Changing a minibinder against a PemK/MazF family toxin

The target is a type II toxin-antitoxin system PemK/MazF family toxin from Enterococcaceae.

Target sequence: MSNRDLIGQIKTSRFPYYNSKKGKMDFKSRPILIIGVEKEVGPCDLTILPVSSITNQKNIIFDYDIKLDINKYPLLSLKNTSYCRTSKVSTVSSHEVGVRTICNLKNTYPDIYKAINDAYEMYQNTLF

Starting binder sequence: MEEKIRAVRKFFNDEEDYRDFAELMRKYGKDGITLEADPLGPDKYNVTLTPKDGSGPTFIAIYKEDYEEFLRRLR

Here is the predicted structure of the unmutated complex.
Amino acid sequence: MSNRDLIGQIKTSRFPYYNSKKGKMDFKSRPILIIGVEKEVGPCDLTILPVSSITNQKNIIFDYDIKLDINKYPLLSLKNTSYCRTSKVSTVSSHEVGVRTICNLKNTYPDIYKAINDAYEMYQNTLF
Amino acid sequence: MEEKIRAVRKFFNDEEDYRDFAELMRKYGKDGITLEADPLGPDKYNVTLTPKDGSGPTFIAIYKEDYEEFLRRLR
């Protein structure tokens, strides 16, 4: 199977956090959107955007945080209305990503996926 | 139910995850959710807790070595 099939999927990923009980970094499981793959076959690096419920409204970056409204879009399969944070792009190994697809966003809600793509392109234009 | 929630506290390193787990268990009970685990890196499972009423899932990360005892304490 081609790694390209991962593009547009929301899956869980290892998400680093500071573990105050252990006094060191640890990780938890959080949703991400895959927007790119390093190569077509085998384990590889993935380019991802975080999918996060942002409880403090002041933290929302309206130009780049694309709302995933679970009341409007029930097939998102998310517990809470969340935001795809297009200015928070990062790279993870495919080994750090769970096998379960939360939502194939590209196929299920292509208009939202396009809005995310457009917001990411806007963000890219602020770099360099 | 509170006894089971307390019994599994030690397996949670993130307070937000434990709080979300506890809220889910209080609302739905053990029999009101489905529990599925899949690998998340070399040392942990992602555990997906899905309410049977169609509500969206909760995701927690549990060390693979702890998973069987985690399940046992929830029984």

All structures and outcomes here are model predictions, and none has been tested by experiment.

1. What does A61S, in the binder's third strand, do to the interaction with the target? It is predicted to loosen it greatly, and the starting design remains the reference. A61 rests its methyl group against target K28, whereas with serine the model cannot place the binder reliably. That leaves no new contacts to inspect, but the spot may have little tolerance for added bulk or a polar hydroxyl.

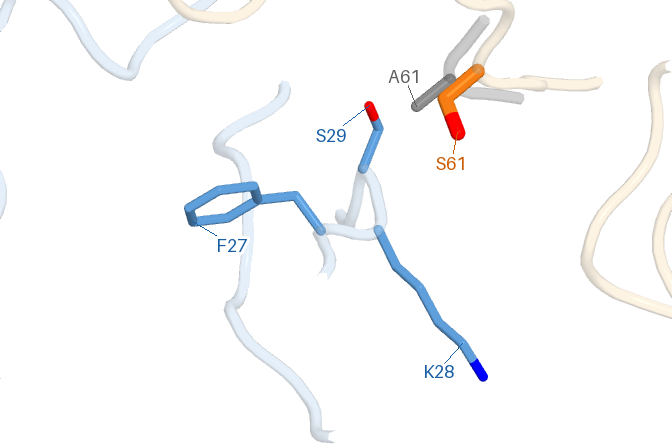
A61S is shown beside target F27, K28 and S29, with the old side chain gray, the new one orange and the target's residues blue. Throughout, dashed lines are the polar contacts of just the one model drawn; the description keeps to bonds found in a majority of the models.

2. Does the binder attach better after F59Y, in the same strand? Yes, it is predicted to attach better, and this design becomes the reference. F59 lies against target T12, P31 and I102. Tyrosine keeps T12 and I102, trades P31 for S77 and R100, and hydrogen-bonds to the S77 backbone. Binder T48 also gains a hydrogen bond to target R100, and binder P57 forms a backbone hydrogen bond with target K79. Tyrosine probably suits the site by keeping the ring's nonpolar surface while adding a hydroxyl that finds a partner.

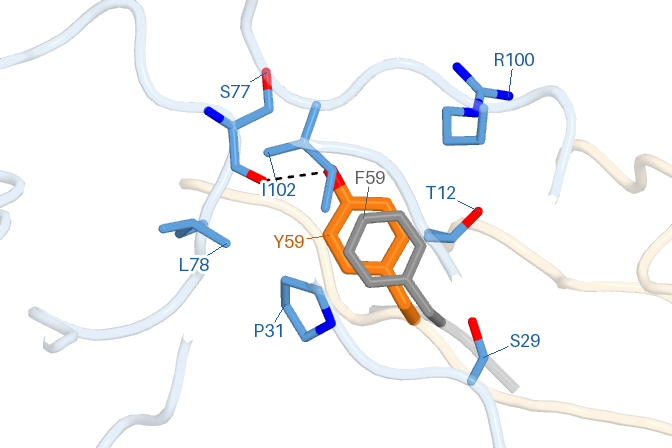
F59Y is shown with target T12, P31, S77, R100 and I102.

3. Is T48R, in the second strand, likely to make the binder stickier? No, it is predicted to be far less sticky, and the change is dropped. T48 touches target R100 and hydrogen-bonds to it. Arginine still touches R100, but replaces that bond with a meeting of positive charges. Repulsion is the likely cause, and may also explain why binder L40 and P57 lose contact with target S13 and S77, respectively.

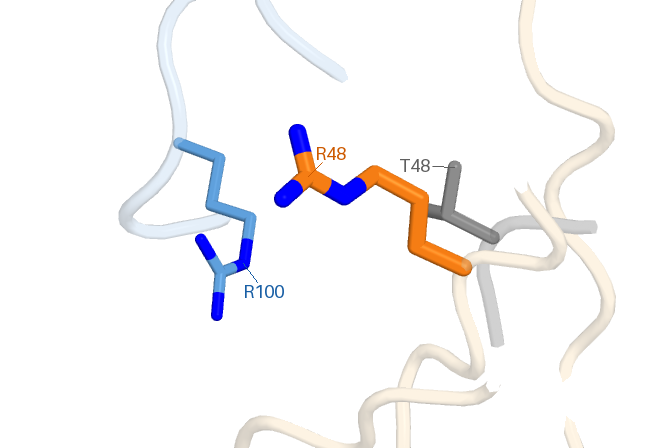
T48R is shown with target R100.

4. How does N13W/N46Y affect the interaction? It is expected to weaken it sharply, so the reference stays. Binder N13, in the loop after the first helix, touches target N19. Binder N46, in the second strand, touches target T12 and hydrogen-bonds to S29. With both replaced, no dependable arrangement of the complex emerges. Large rings may crowd sites that held small amides, though either change could be responsible.

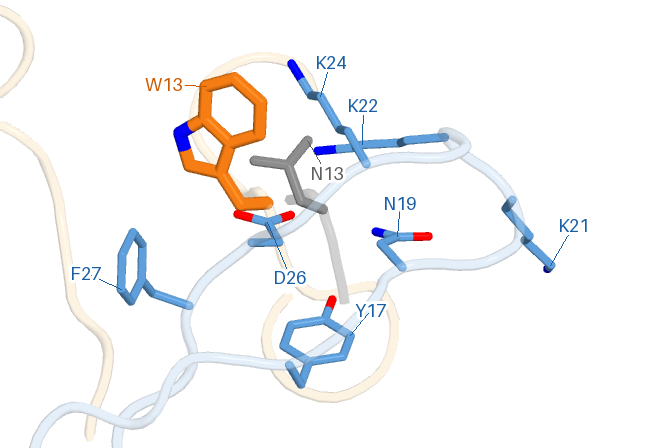
N13W is shown with target Y17, N19, K21, K22 and D26.

5. Does the binder hold on better with Y59T? No, its predicted hold is much poorer, and tyrosine stays. Y59 spans target T12, S77, R100 and I102, while the threonine version has no trustworthy bound structure. Threonine also carries a hydroxyl, but is probably too short to reach the S77 backbone or cover the same surface. Since phenylalanine supports a complex too, the ring seems to be the foundation and its hydroxyl a bonus.

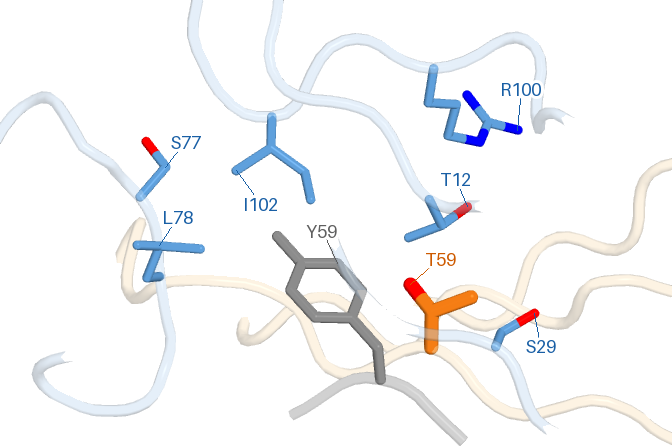
Y59T is shown with target T12, S77, R100 and I102.

6. Is R9F, in the first helix, likely to add stickiness? No, predicted binding is about the same, and the change is not kept. Binder R9 sits near target K21, another positive charge. Phenylalanine removes that pairing and leans against the lysine instead. The lack of benefit suggests that this repulsion costs little, perhaps because both flexible side chains can turn toward water.

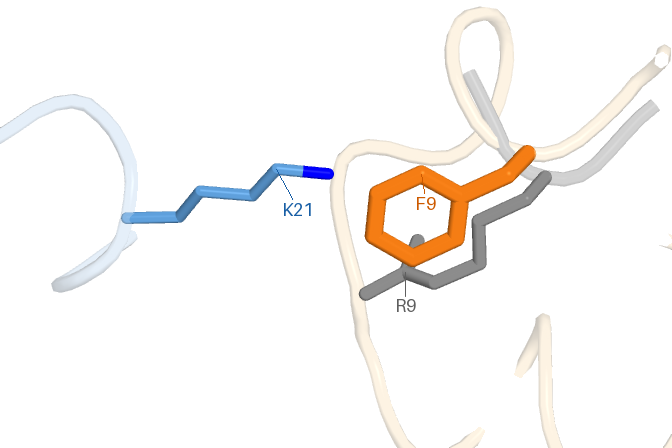
R9F is shown with target K21.

7. What does K44L, in the second strand, do to the interaction? Nothing notable is predicted, and the reference stands. Binder K44 forms a salt bridge with target D26 and a hydrogen bond to the F27 backbone. Leucine gives these up to lie against R14 and F27. Binder N13 gains hydrogen bonds to target Y17, N19 and K22, while binder E16 loses its salt bridge to target R30. Gains and losses appear to cancel, so the lysine's charge seems dispensable.

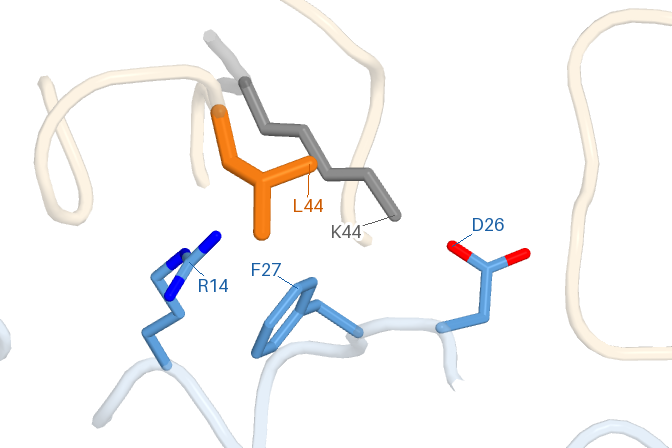
K44L is shown with target R14, D26 and F27.

8. Does the binder attach better after D14L/A61N? No, it is predicted to attach far less well, and both changes are discarded. Binder D14, in the loop before the second helix, touches target Y17 and forms salt bridges with K28 and R30, while binder A61 also touches K28. The altered binder cannot be positioned with confidence. Leucine cannot make those salt bridges, and asparagine, like serine earlier, is larger and more polar than alanine. Either could account for the loss.

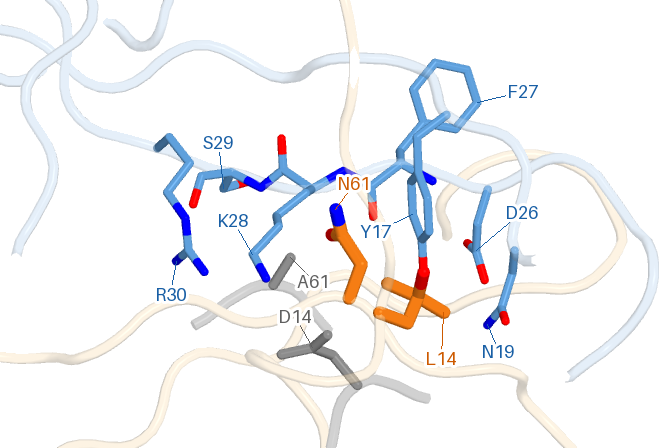
D14L/A61N is shown with target Y17, K28, S29 and R30.

9. Is P39S/P57L likely to make the binder stickier? No, it is expected to be much less sticky, and both prolines stay. Binder P39, in the first strand, grazes target G98 and V99, where serine makes no lasting contact. At loop position 57, leucine keeps proline's contact with target S77 and backbone bond to K79, and adds a backbone bond to S77. Elsewhere, the links from binder E16 to target R30 and binder T48 to target R100 disappear. Proline restricts backbone motion, so lost rigidity may matter, but the two changes cannot be separated.

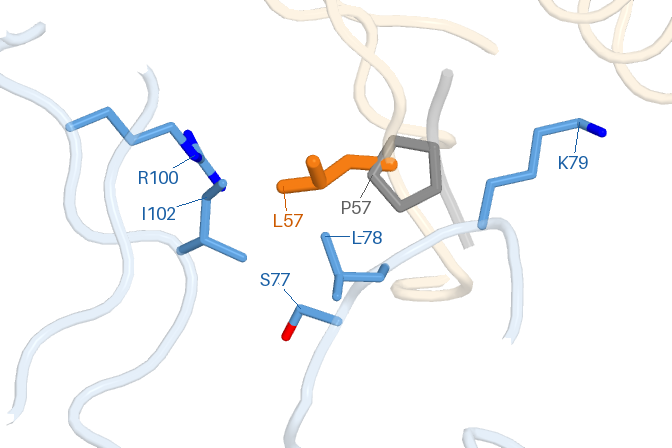
P57L is shown with target S77, L78, K79 and R100.

10. What happens to the interaction with D38E/P57T? It loosens greatly in the prediction, leaving the reference unchanged. Binder D38, in the first strand, touches target V99 and forms a salt bridge with R100. The longer glutamate meets G98 and the V99 backbone instead. Threonine at 57 bonds backbone to backbone with target S77 rather than K79, and binder T48 loses its hydrogen bond to R100. Keeping a charge does not guarantee keeping its salt bridge, although the proline replacement may contribute as much to the decline.

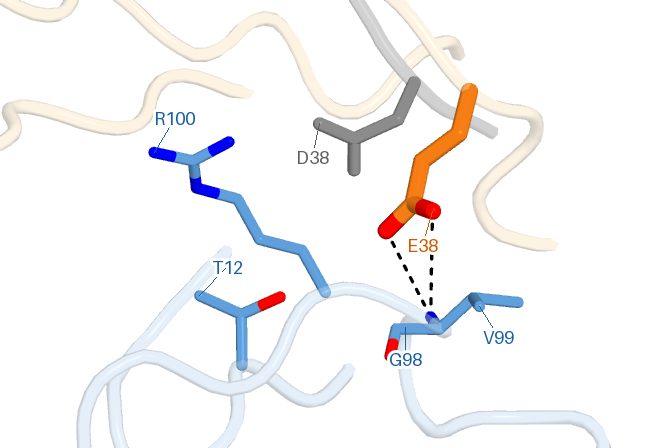
D38E is shown with target G98, V99 and R100.

11. Does the binder attach better with K44M? Yes, it is predicted to attach better, and this becomes the reference. Methionine gives up lysine's bonds to target D26 and F27, and only brushes R14 and F27. Binder N13 now hydrogen-bonds to target Y17, K22 and D26, while binder D14 loses its salt bridge to K28. Removing lysine may free D26 to pair with N13. Leucine removes the same charge without an advantage, however, and the contacts do not fully explain the difference.

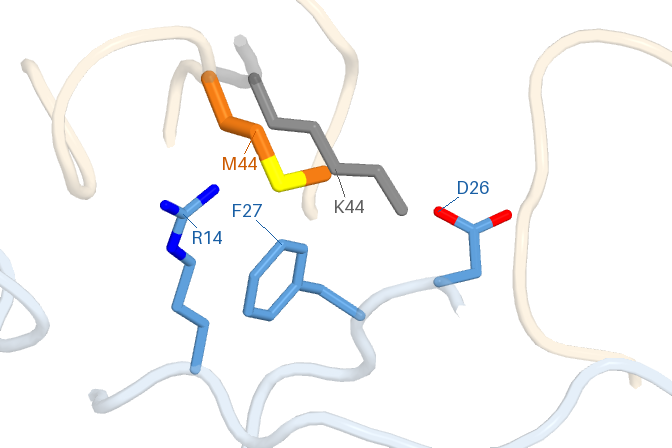
K44M is shown with target R14, D26 and F27.

12. Is D14E likely to make the binder stickier? No, it is predicted to be less sticky, and aspartate stays. Both acids touch target K28 and form a salt bridge with R30. The losses lie farther away: binder D20's salt bridge to target K79, and binder P39's backbone bond with target V99. The extra methylene may shift how the binder sits, though the local contacts show no cause.

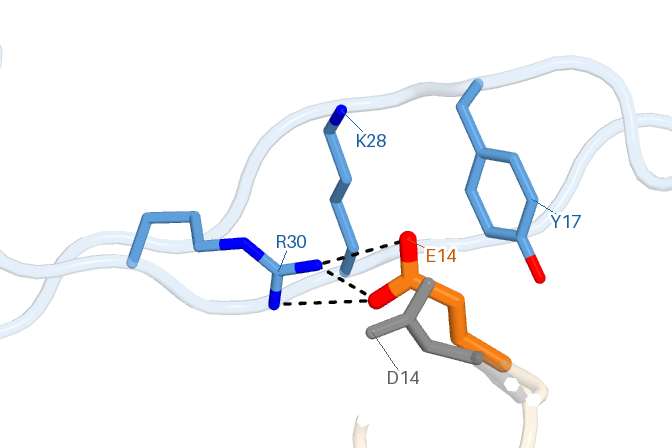
D14E is shown with target Y17, K28 and R30.

13. What does L24F, in the second helix, do to the interaction? It is predicted to leave it much as it is, so leucine is retained. Binder L24 has no consistent contact with the target, whereas phenylalanine reaches K79. Meanwhile, binder D20 loses its salt bridge to that lysine, and binder N13 its hydrogen bond to target K22. The added nonpolar contact seems only to offset the lost polar ones.

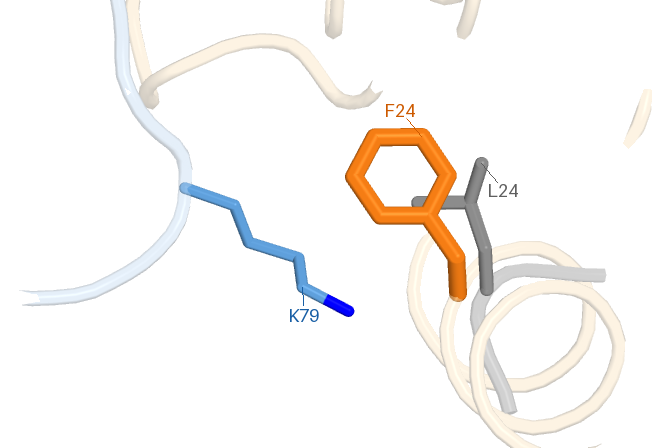
L24F is shown with target K79.

14. Does the binder attach better after N46L/A61G? Yes, it is predicted to attach better, and the pair enters the reference. In the preceding design, binder N46 only skims target T12 and R100, and binder A61 skims S29. Leucine now settles against T12 and R100, and glycine's backbone hydrogen-bonds to S29. Binder L40 gains contact with T12 as Y59 loses it. Leucine plausibly fills a gap while glycine lets the strand come closer, which fits the poor results with larger residues at 61. Neither change is tried alone, so the credit belongs to the pair.

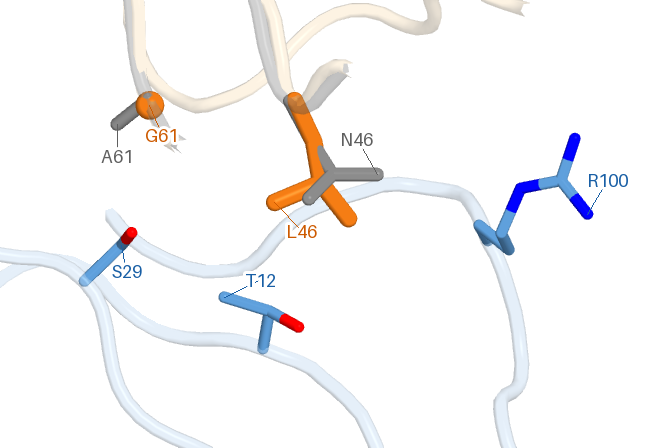
N46L/A61G is shown with target T12, S29 and R100.

15. Is E36R, in the first strand, likely to increase stickiness? No, a large drop is predicted, and glutamate stays. Binder E36 forms a salt bridge with target R100, and arginine turns that attraction into repulsion. Binder T48 also loses its hydrogen bond to R100, and binder P39 its hold on target V99. As in round 3, a positive charge beside R100 appears to unsettle the surrounding contacts.

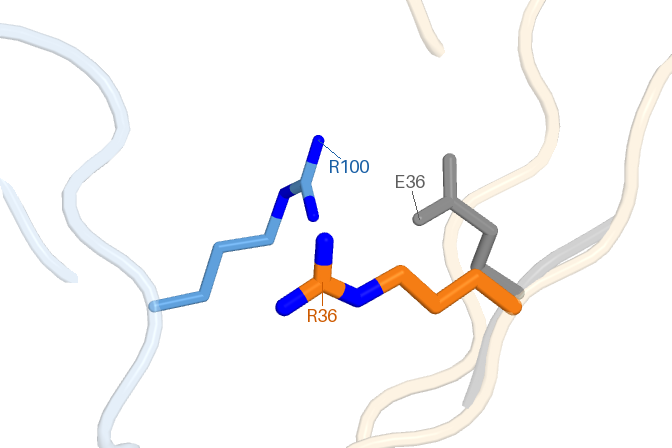
E36R is shown with target R100.

16. How does D20N/G41V affect the interaction? It is expected to loosen it considerably, and neither change is kept. Binder D20, in the second helix, forms a salt bridge with target K79, which neutral asparagine merely touches. Binder G41, in a loop, lightly meets target R14, H95 and E96, while valine presses against R14 and E96. Binder L40, P42 and G61 lose their links to target S13, R14 and S29, respectively. The missing charge, a loop distorted by valine, or both could be responsible.

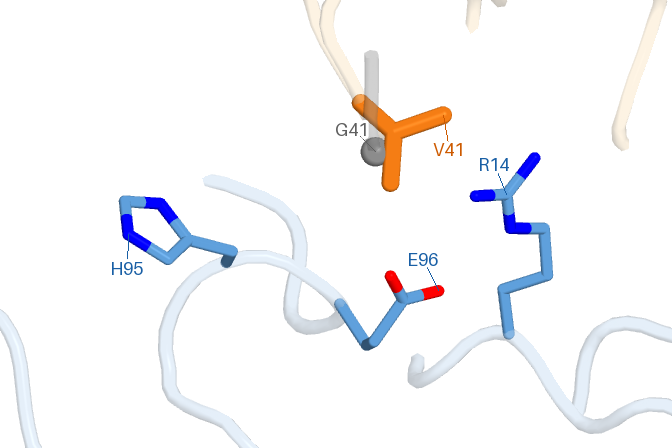
G41V is shown with target R14, H95 and E96.

17. Does the binder attach better with D38Y? No, it is predicted to attach much less well, and aspartate stays. Tyrosine touches target V99 and R100 as D38 does, but exchanges the salt bridge to R100 for a hydrogen bond. Binder T48 loses contact with R100 altogether. Together with round 10, this suggests that a short acid best holds the arginine where its other partners can reach it.

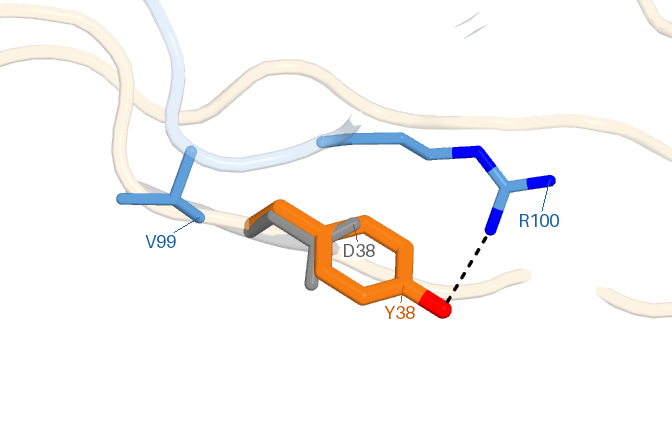
D38Y is shown with target V99 and R100.

The best design overall comes from round 14 and carries K44M/N46L/F59Y/A61G. It is predicted to bind far better than the starting design, with a confidently modelled interface.

Final binder sequence: MEEKIRAVRKFFNDEEDYRDFAELMRKYGKDGITLEADPLGPDMYLVTLTPKDGSGPTYIGIYKEDYEEFLRRLR

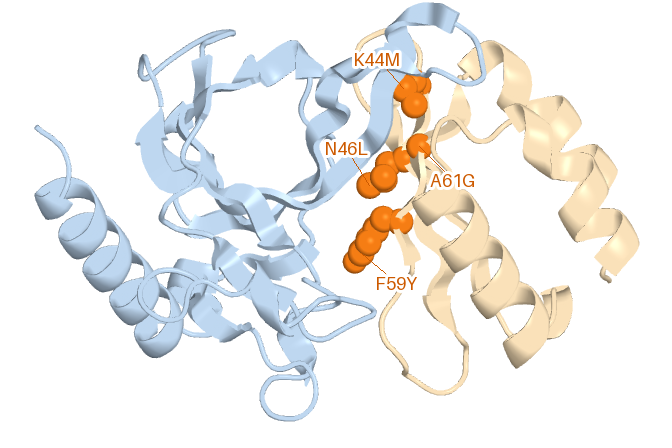
The final complex is shown with the target pale blue, the binder pale orange and the side chains that differ from the start as orange spheres.

The predictions favor a binder that answers this target's positive charges with well-placed acids. Target R100 is central, forming salt bridges with binder E36 and D38 and a hydrogen bond with T48. Binder D14, E16 and D17 meet target R30, while D20 and E23 meet K79. Length appears to matter as well as charge, with aspartate preferred at 14 and probably at 38.

Along the binder's strands, the predictions favor tyrosine at 59, touching target I102 and bonding to the S77 backbone, and methionine at 44 beside target R14. They also favor leucine at 46, against target T12 and R100, paired with glycine at 61, close to S29. Binder N13 supplies hydrogen bonds around target Y17, N19, K22 and D26.

They argue against arginine at binder positions 36 and 48, losing the ring at 59, and anything larger than alanine at 61. Binder P39, G41 and P57 are safest left alone, although that evidence comes only from paired changes. Phenylalanine at 9 or 24 adds contact with a target lysine but brings no predicted gain in binding.